The target is a DUF2283 domain-containing protein from Cyanophyceae, possibly a single domain of it.

Target sequence: MRQFSYDAEVDAAYVRLTDERIKETDTLDSGFIVDYDQLNQPVGIEVLGVSRLLPNILGLPEQEAAQQLVELSGILTPY

Starting nanobody binder, numbered sequentially along the chain: QVQLQESGGGLVQAGGSLRLSCTTSGLKSSIRTLSWFRQAPGEEREFVGAIGTLSGRTDYADSVKGRFTISRDNAKNTFYLQMNSLKTEDTAVYYCAAGRNFLSSSAEDYDYWGQGTQVTVSS

All structures and binding effects reported here come from computer modelling, not measurement.

The first mutant carries F102L in the binder's CDR3, where F102 rests against target Y14 and E46. Given this edit, the binder is predicted to bind worse. The model cannot place the mutant reliably, so its new contacts are unknown, but leucine may be a poor substitute for a flat ring beside Y14. The starting sequence remains the working design.

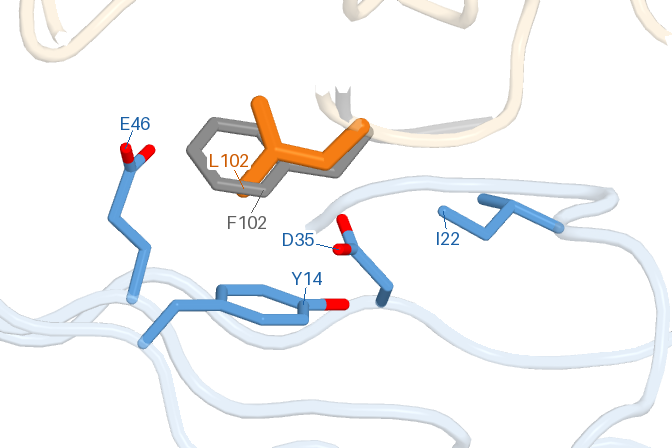
F102L near target Y14 and E46, with the old side chain in gray, the new one in orange and target residues in blue. Here and below, any dashes link polar atoms that lie close in one sampled model; only those that persist from model to model count as bonds in the text.

The next mutant combines R100Q, N101Y and D109Y in CDR3. Binder R100 lies against target I22, N101 hydrogen-bonds to the I22 backbone, and D109 forms a salt bridge with target R21. This variant is predicted to gain affinity, and it becomes the working design. Q100 contacts R21 and I22 and hydrogen-bonds to the I22 backbone, including through its own main chain. Y101 lies against R21, while Y109 has no persistent contact. Closer backbone pairing and less positive charge near R21 may outweigh the lost salt bridge, although no single edit can be credited.

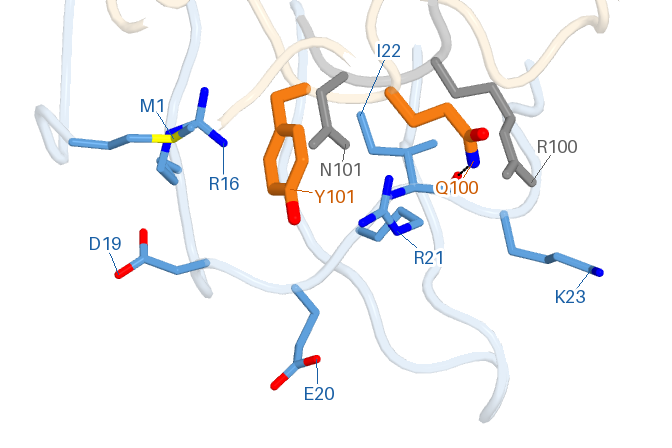
R100Q and N101Y beside target E20, R21, I22 and K23.

R57S shortens a CDR2 residue that hydrogen-bonds to target S5 and touches D7, V10 and A12. The edit is expected to leave the binder better able to bind, and it is carried forward. S57 retains only the D7 contact, but binder T58 gains a backbone hydrogen bond to D7 and binder Y101 now reaches target E20. Removing the long arginine probably lets CDR2 settle closer to the target strand.

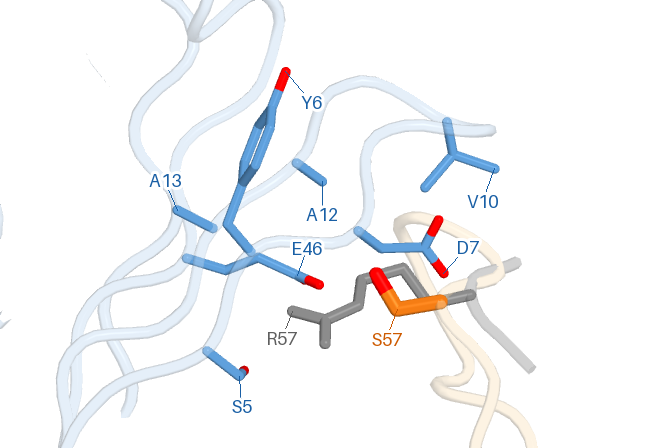
R57S with target S5, D7, V10 and A12.

R32Y in CDR1 is tested with Y101N and F102Y. Binder R32 forms salt bridges with target D35 and E46 and touches I22 and T25. Y101 covers target M1, E20 and R21, while F102 contacts Y14 and E46 and makes a backbone hydrogen bond to R16. Predicted binding is far looser than for the working design, which is kept. No dependable complex emerges. Losing the positive charge between two carboxylates is a plausible cause, but the edits are not separated here.

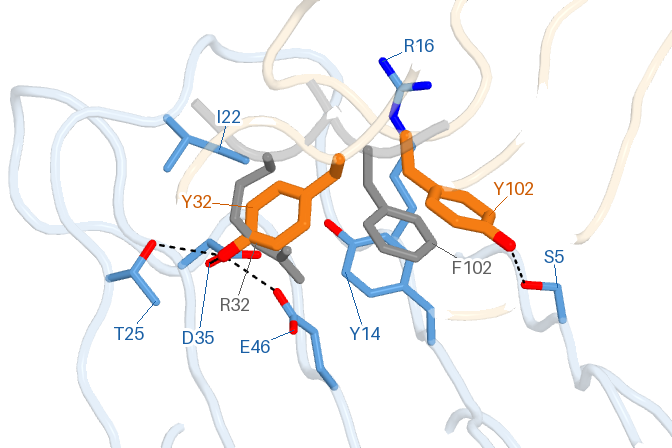
R32Y and F102Y among target Y14, R16, D35 and E46.

S30R changes a CDR1 serine that sits against target K23. Should it be adopted, the target is expected to be held much more weakly, so it is set aside. R30 only grazes target I22 and K23, and binder Q100 loses its packing against I22. A long cation beside a lysine may be repelled and disturb the neighbouring CDR3 contacts.

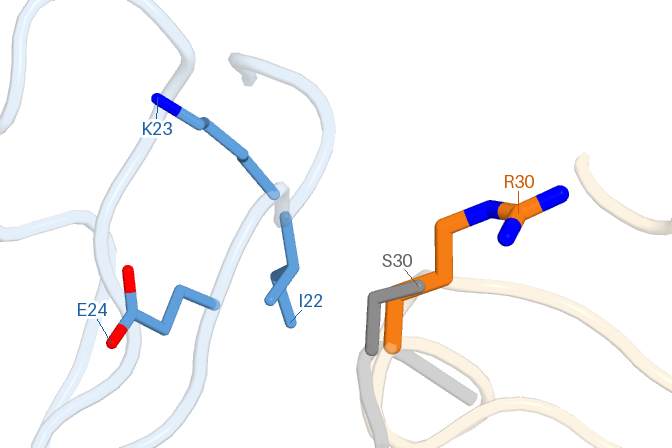
S30R next to target I22, K23 and E24.

S55N alters a CDR2 serine that touches and hydrogen-bonds to target E46. With this edit, the binder is predicted to bind far worse, and S55 is retained. The mutant has no well-defined placement. Asparagine can also donate hydrogen bonds, so the likelier difficulty is its greater size or different geometry.

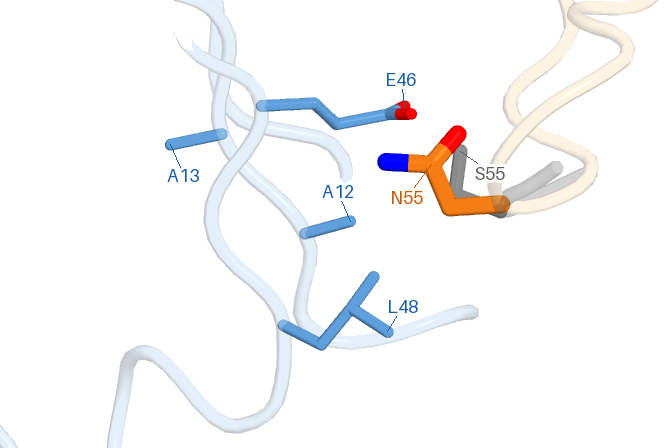
S55N overlaid on the working design's pose, near target A12, E46 and L48.

Y101S removes the CDR3 ring that covers target M1, E20 and R21. The variant is predicted to keep about the same affinity, and the working design is unchanged. S101 merely brushes target R16 and I22, while binder Q100 and Y109 lose their packing against R21 and M1, respectively. However, binder E108 gains a backbone hydrogen bond to R21, and Y109 bonds to the backbone of target D19. The loop appears able to compensate for the missing ring.

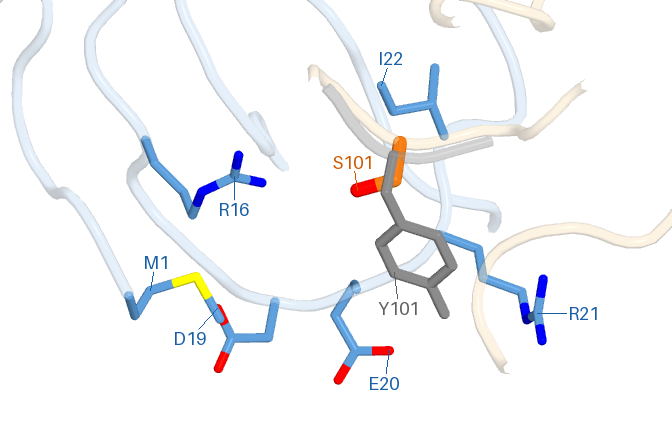
Y101S with target M1, R16, E20, R21 and I22.

Another mutant joins S29T, S55N and D111E, one in each CDR. Binder S29 lightly touches target T25, S55 bonds to E46, and D111 forms a salt bridge with R21. The combination is expected to leave the binder much less able to bind and is dropped. Its position on the target is unresolved. S55N alone has a similar effect, so little can be learned about the two conservative edits.

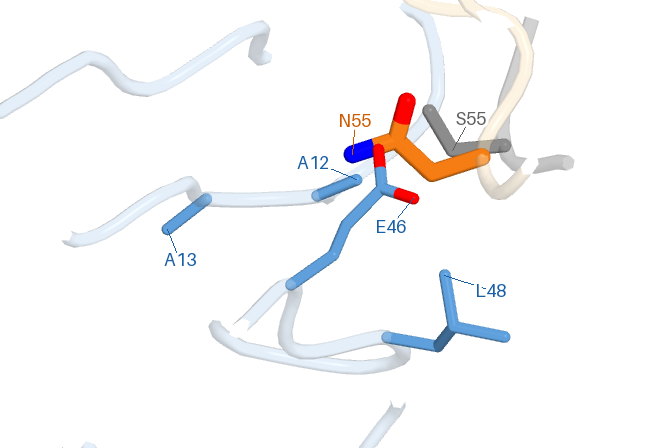
S55N overlaid on the working design's pose, with target A12, A13, E46 and L48.

D59K reverses the charge of a CDR2 aspartate that pairs with target R2. The model rates this mutant a far looser binder than the working design, and D59 stays. No reliable complex is obtained, but replacing a salt bridge with two adjacent positive charges is a likely explanation.

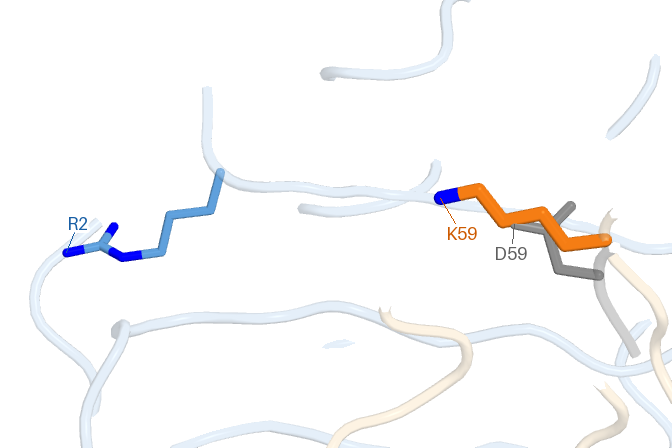
D59K beside target R2.

R32T, S57E and F102I are introduced together. Binder R32 pairs with target D35 and E46, S57 touches D7, and F102 lies against Y14 and E46. If these edits are adopted, the predicted hold on the target is much weaker, so none is kept. The model finds no convincing arrangement. Any of them could contribute: threonine cannot form the salt bridges, glutamate brings negative charge toward D7, and isoleucine lacks the ring.

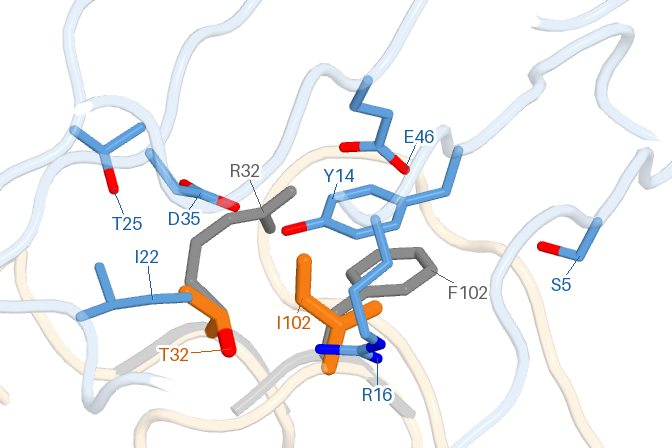
R32T and F102I overlaid on the working design's pose, near target Y14, D35 and E46.

R32H changes only the CDR1 arginine that bridges target D35 and E46. Given histidine here, the binder is expected to bind far worse, and the edit is discarded. The binding mode is uncertain. Histidine is shorter and mostly neutral at physiological pH, so it probably cannot engage both carboxylates. This single edit supports a central role for R32.

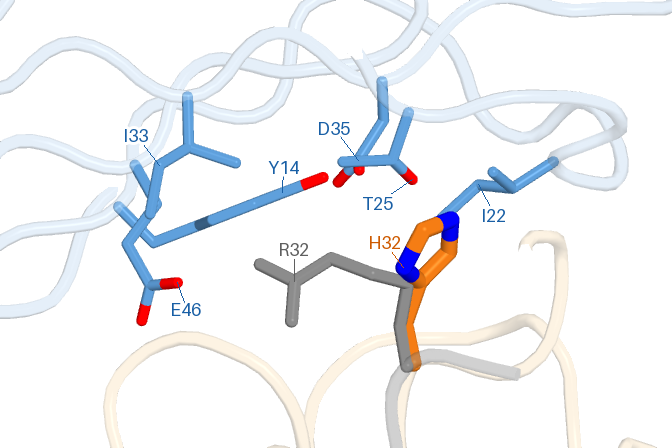
R32H overlaid on the working design's pose, with target T25, D35 and E46.

The following mutant carries S29A, S55N and Y101V. Binder S29 skims target T25, S55 bonds to E46, and Y101 spans M1, E20 and R21. The variant is predicted to lose much of its affinity and is not retained. Its contacts cannot be assigned. S55N could again account for the loss, leaving the other edits unresolved.

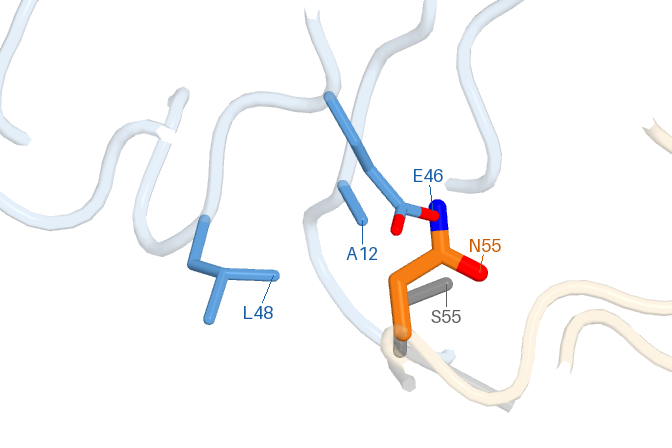
S55N overlaid on the working design's pose, beside target A12, E46 and L48.

L54W enlarges a CDR2 leucine that makes a hydrophobic contact with target I33. The edit is expected to leave the binder far less able to bind, so L54 stays. W54 still touches I33 and also reaches target T25 and T27. These added contacts do not explain the loss, though the bulky ring may compromise the fit nearby.

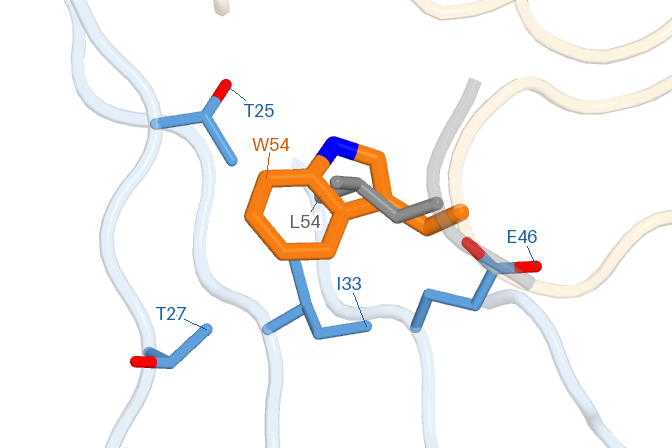
L54W against target T25, T27 and I33.

R32S is combined with Y101Q and S104F in CDR3. Binder R32 pairs with target D35 and E46, Y101 covers M1, E20 and R21, and S104 has only a marginal contact with M1. Computed binding is far looser than for the working design, and the mutant is dropped. No trustworthy structure of the complex results. The loss matches the other R32 replacements, although the CDR3 edits may also contribute.

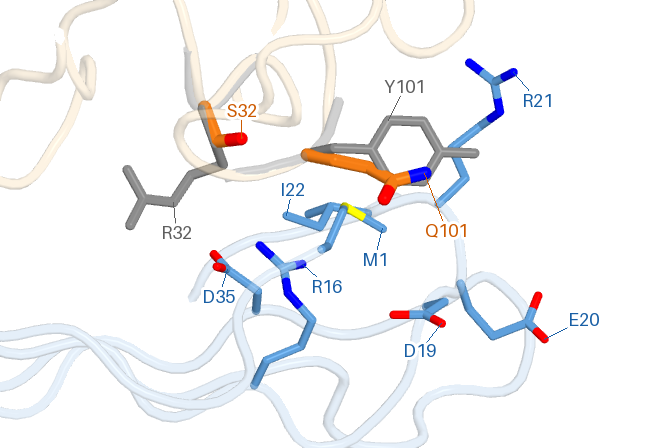
R32S and Y101Q overlaid on the working design's pose, near target M1, R21, I22 and D35.

Q100K replaces the CDR3 glutamine that lies along target R21 and I22, hydrogen-bonding to R21 and to the I22 backbone. Should lysine be adopted, the target is predicted to be held far more weakly, so Q100 is kept. The mutant cannot be positioned with certainty. Lysine lacks the amide and would put a positive charge near R21, either of which may matter.

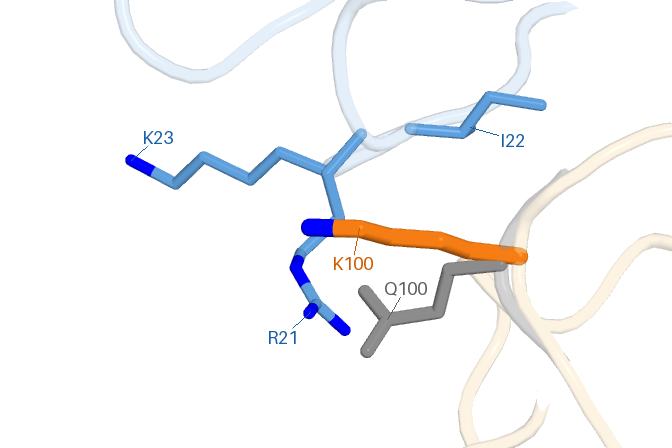
Q100K overlaid on the working design's pose, with target R21, I22 and K23.

Q100R restores the starting residue at the same site, in place of the glutamine bonded to target R21 and I22. With this edit, the binder is expected to bind far worse, and the working design stands. Again the placement is unreliable. The result favors glutamine in this loop, but the starting design does engage the target with R100, so the penalty probably depends on the surrounding residues.

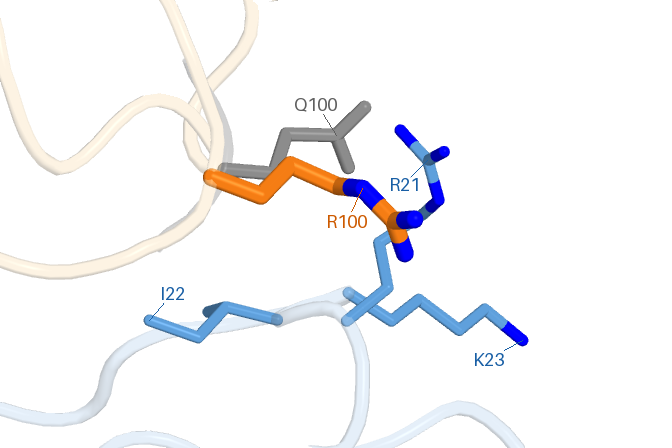
Q100R overlaid on the working design's pose, beside target R21, I22 and K23.

Q100R is next paired with S55A and Y101N. Binder S55 bonds to target E46, Q100 to R21 and I22, and Y101 covers M1, E20 and R21. This variant is predicted to roughly match the affinity of the working design and does not replace it. A55 lightly contacts target V10, A12, E46 and L48. R100 keeps the main-chain bond to I22 despite lying close to the like charge of R21, and N101 just reaches I22. Binder E108 gains a backbone hydrogen bond to R21, while Y109 leaves M1.

One or both companion edits therefore offset Q100R, perhaps because a smaller residue at 101 lets the loop adjust. The tolerance of alanine also suggests that small size matters more at 55 than the hydrogen bond.

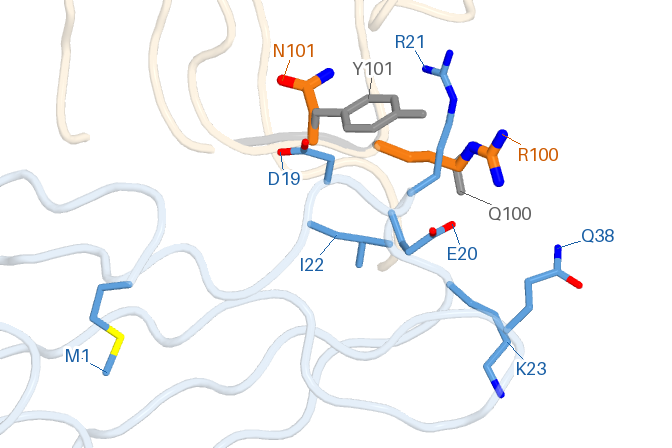
Q100R and Y101N with target E20, R21, I22 and K23.

F102V puts a small branched side chain in place of the CDR3 ring that contacts target Y14 and E46. The edit is expected to leave the binder much less able to bind and is not adopted. No credible complex is found. As with leucine, an aliphatic side chain probably cannot reproduce the ring's packing, and the smaller valine may leave a larger gap.

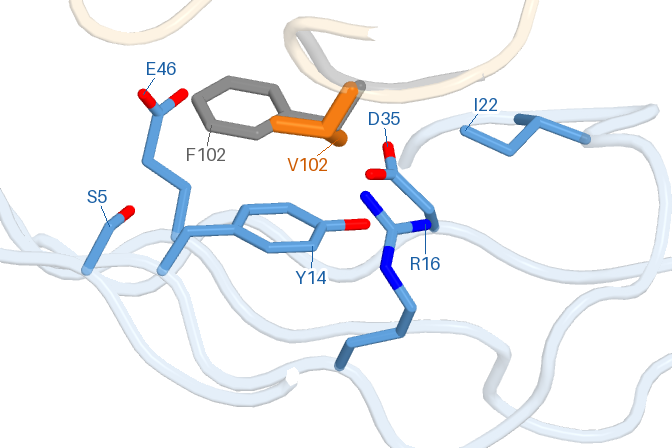
F102V overlaid on the working design's pose, near target Y14, R16 and E46.

The best design overall carries R57S, R100Q, N101Y and D109Y. It is predicted to bind far better than the starting nanobody, with a confidently modelled interface.

Final sequence: QVQLQESGGGLVQAGGSLRLSCTTSGLKSSIRTLSWFRQAPGEEREFVGAIGTLSGSTDYADSVKGRFTISRDNAKNTFYLQMNSLKTEDTAVYYCAAGQYFLSSSAEYYDYWGQGTQVTVSS

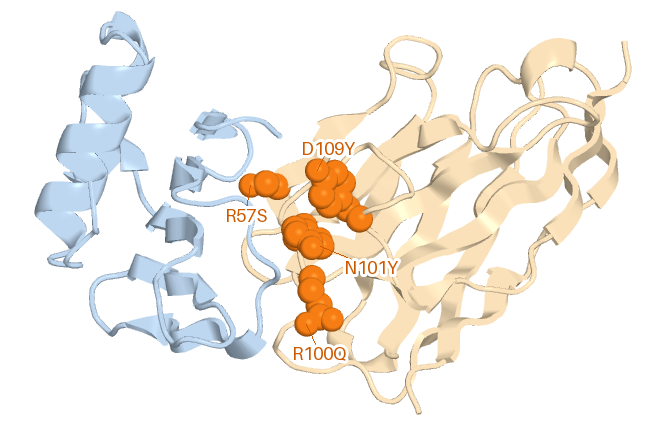
The final complex, with the target in pale blue, the binder in pale orange and the side chains that differ from the start as orange spheres.

Against this target, the predictions favor a binder with arginine at 32 to pair with target D35 and E46, phenylalanine at 102 against Y14, and an acidic residue at 59 facing R2. They favor small side chains at 55, near E46, and at 57, where serine accompanies a backbone bond from binder T58 to target D7. Leucine at 54 suits target I33, and serine at 30 suits K23. Along target R21 and I22, neutral glutamine at 100 is preferred, with binder D111 supplying a salt bridge to R21. Position 101 is more permissive.

The changes to avoid are removing R32, placing an aliphatic residue at 102, and adding bulk at 54, 55 or 57. Positive charge facing target R2 or K23 is also disfavored, as is a positive residue at 100 unless other edits accommodate it.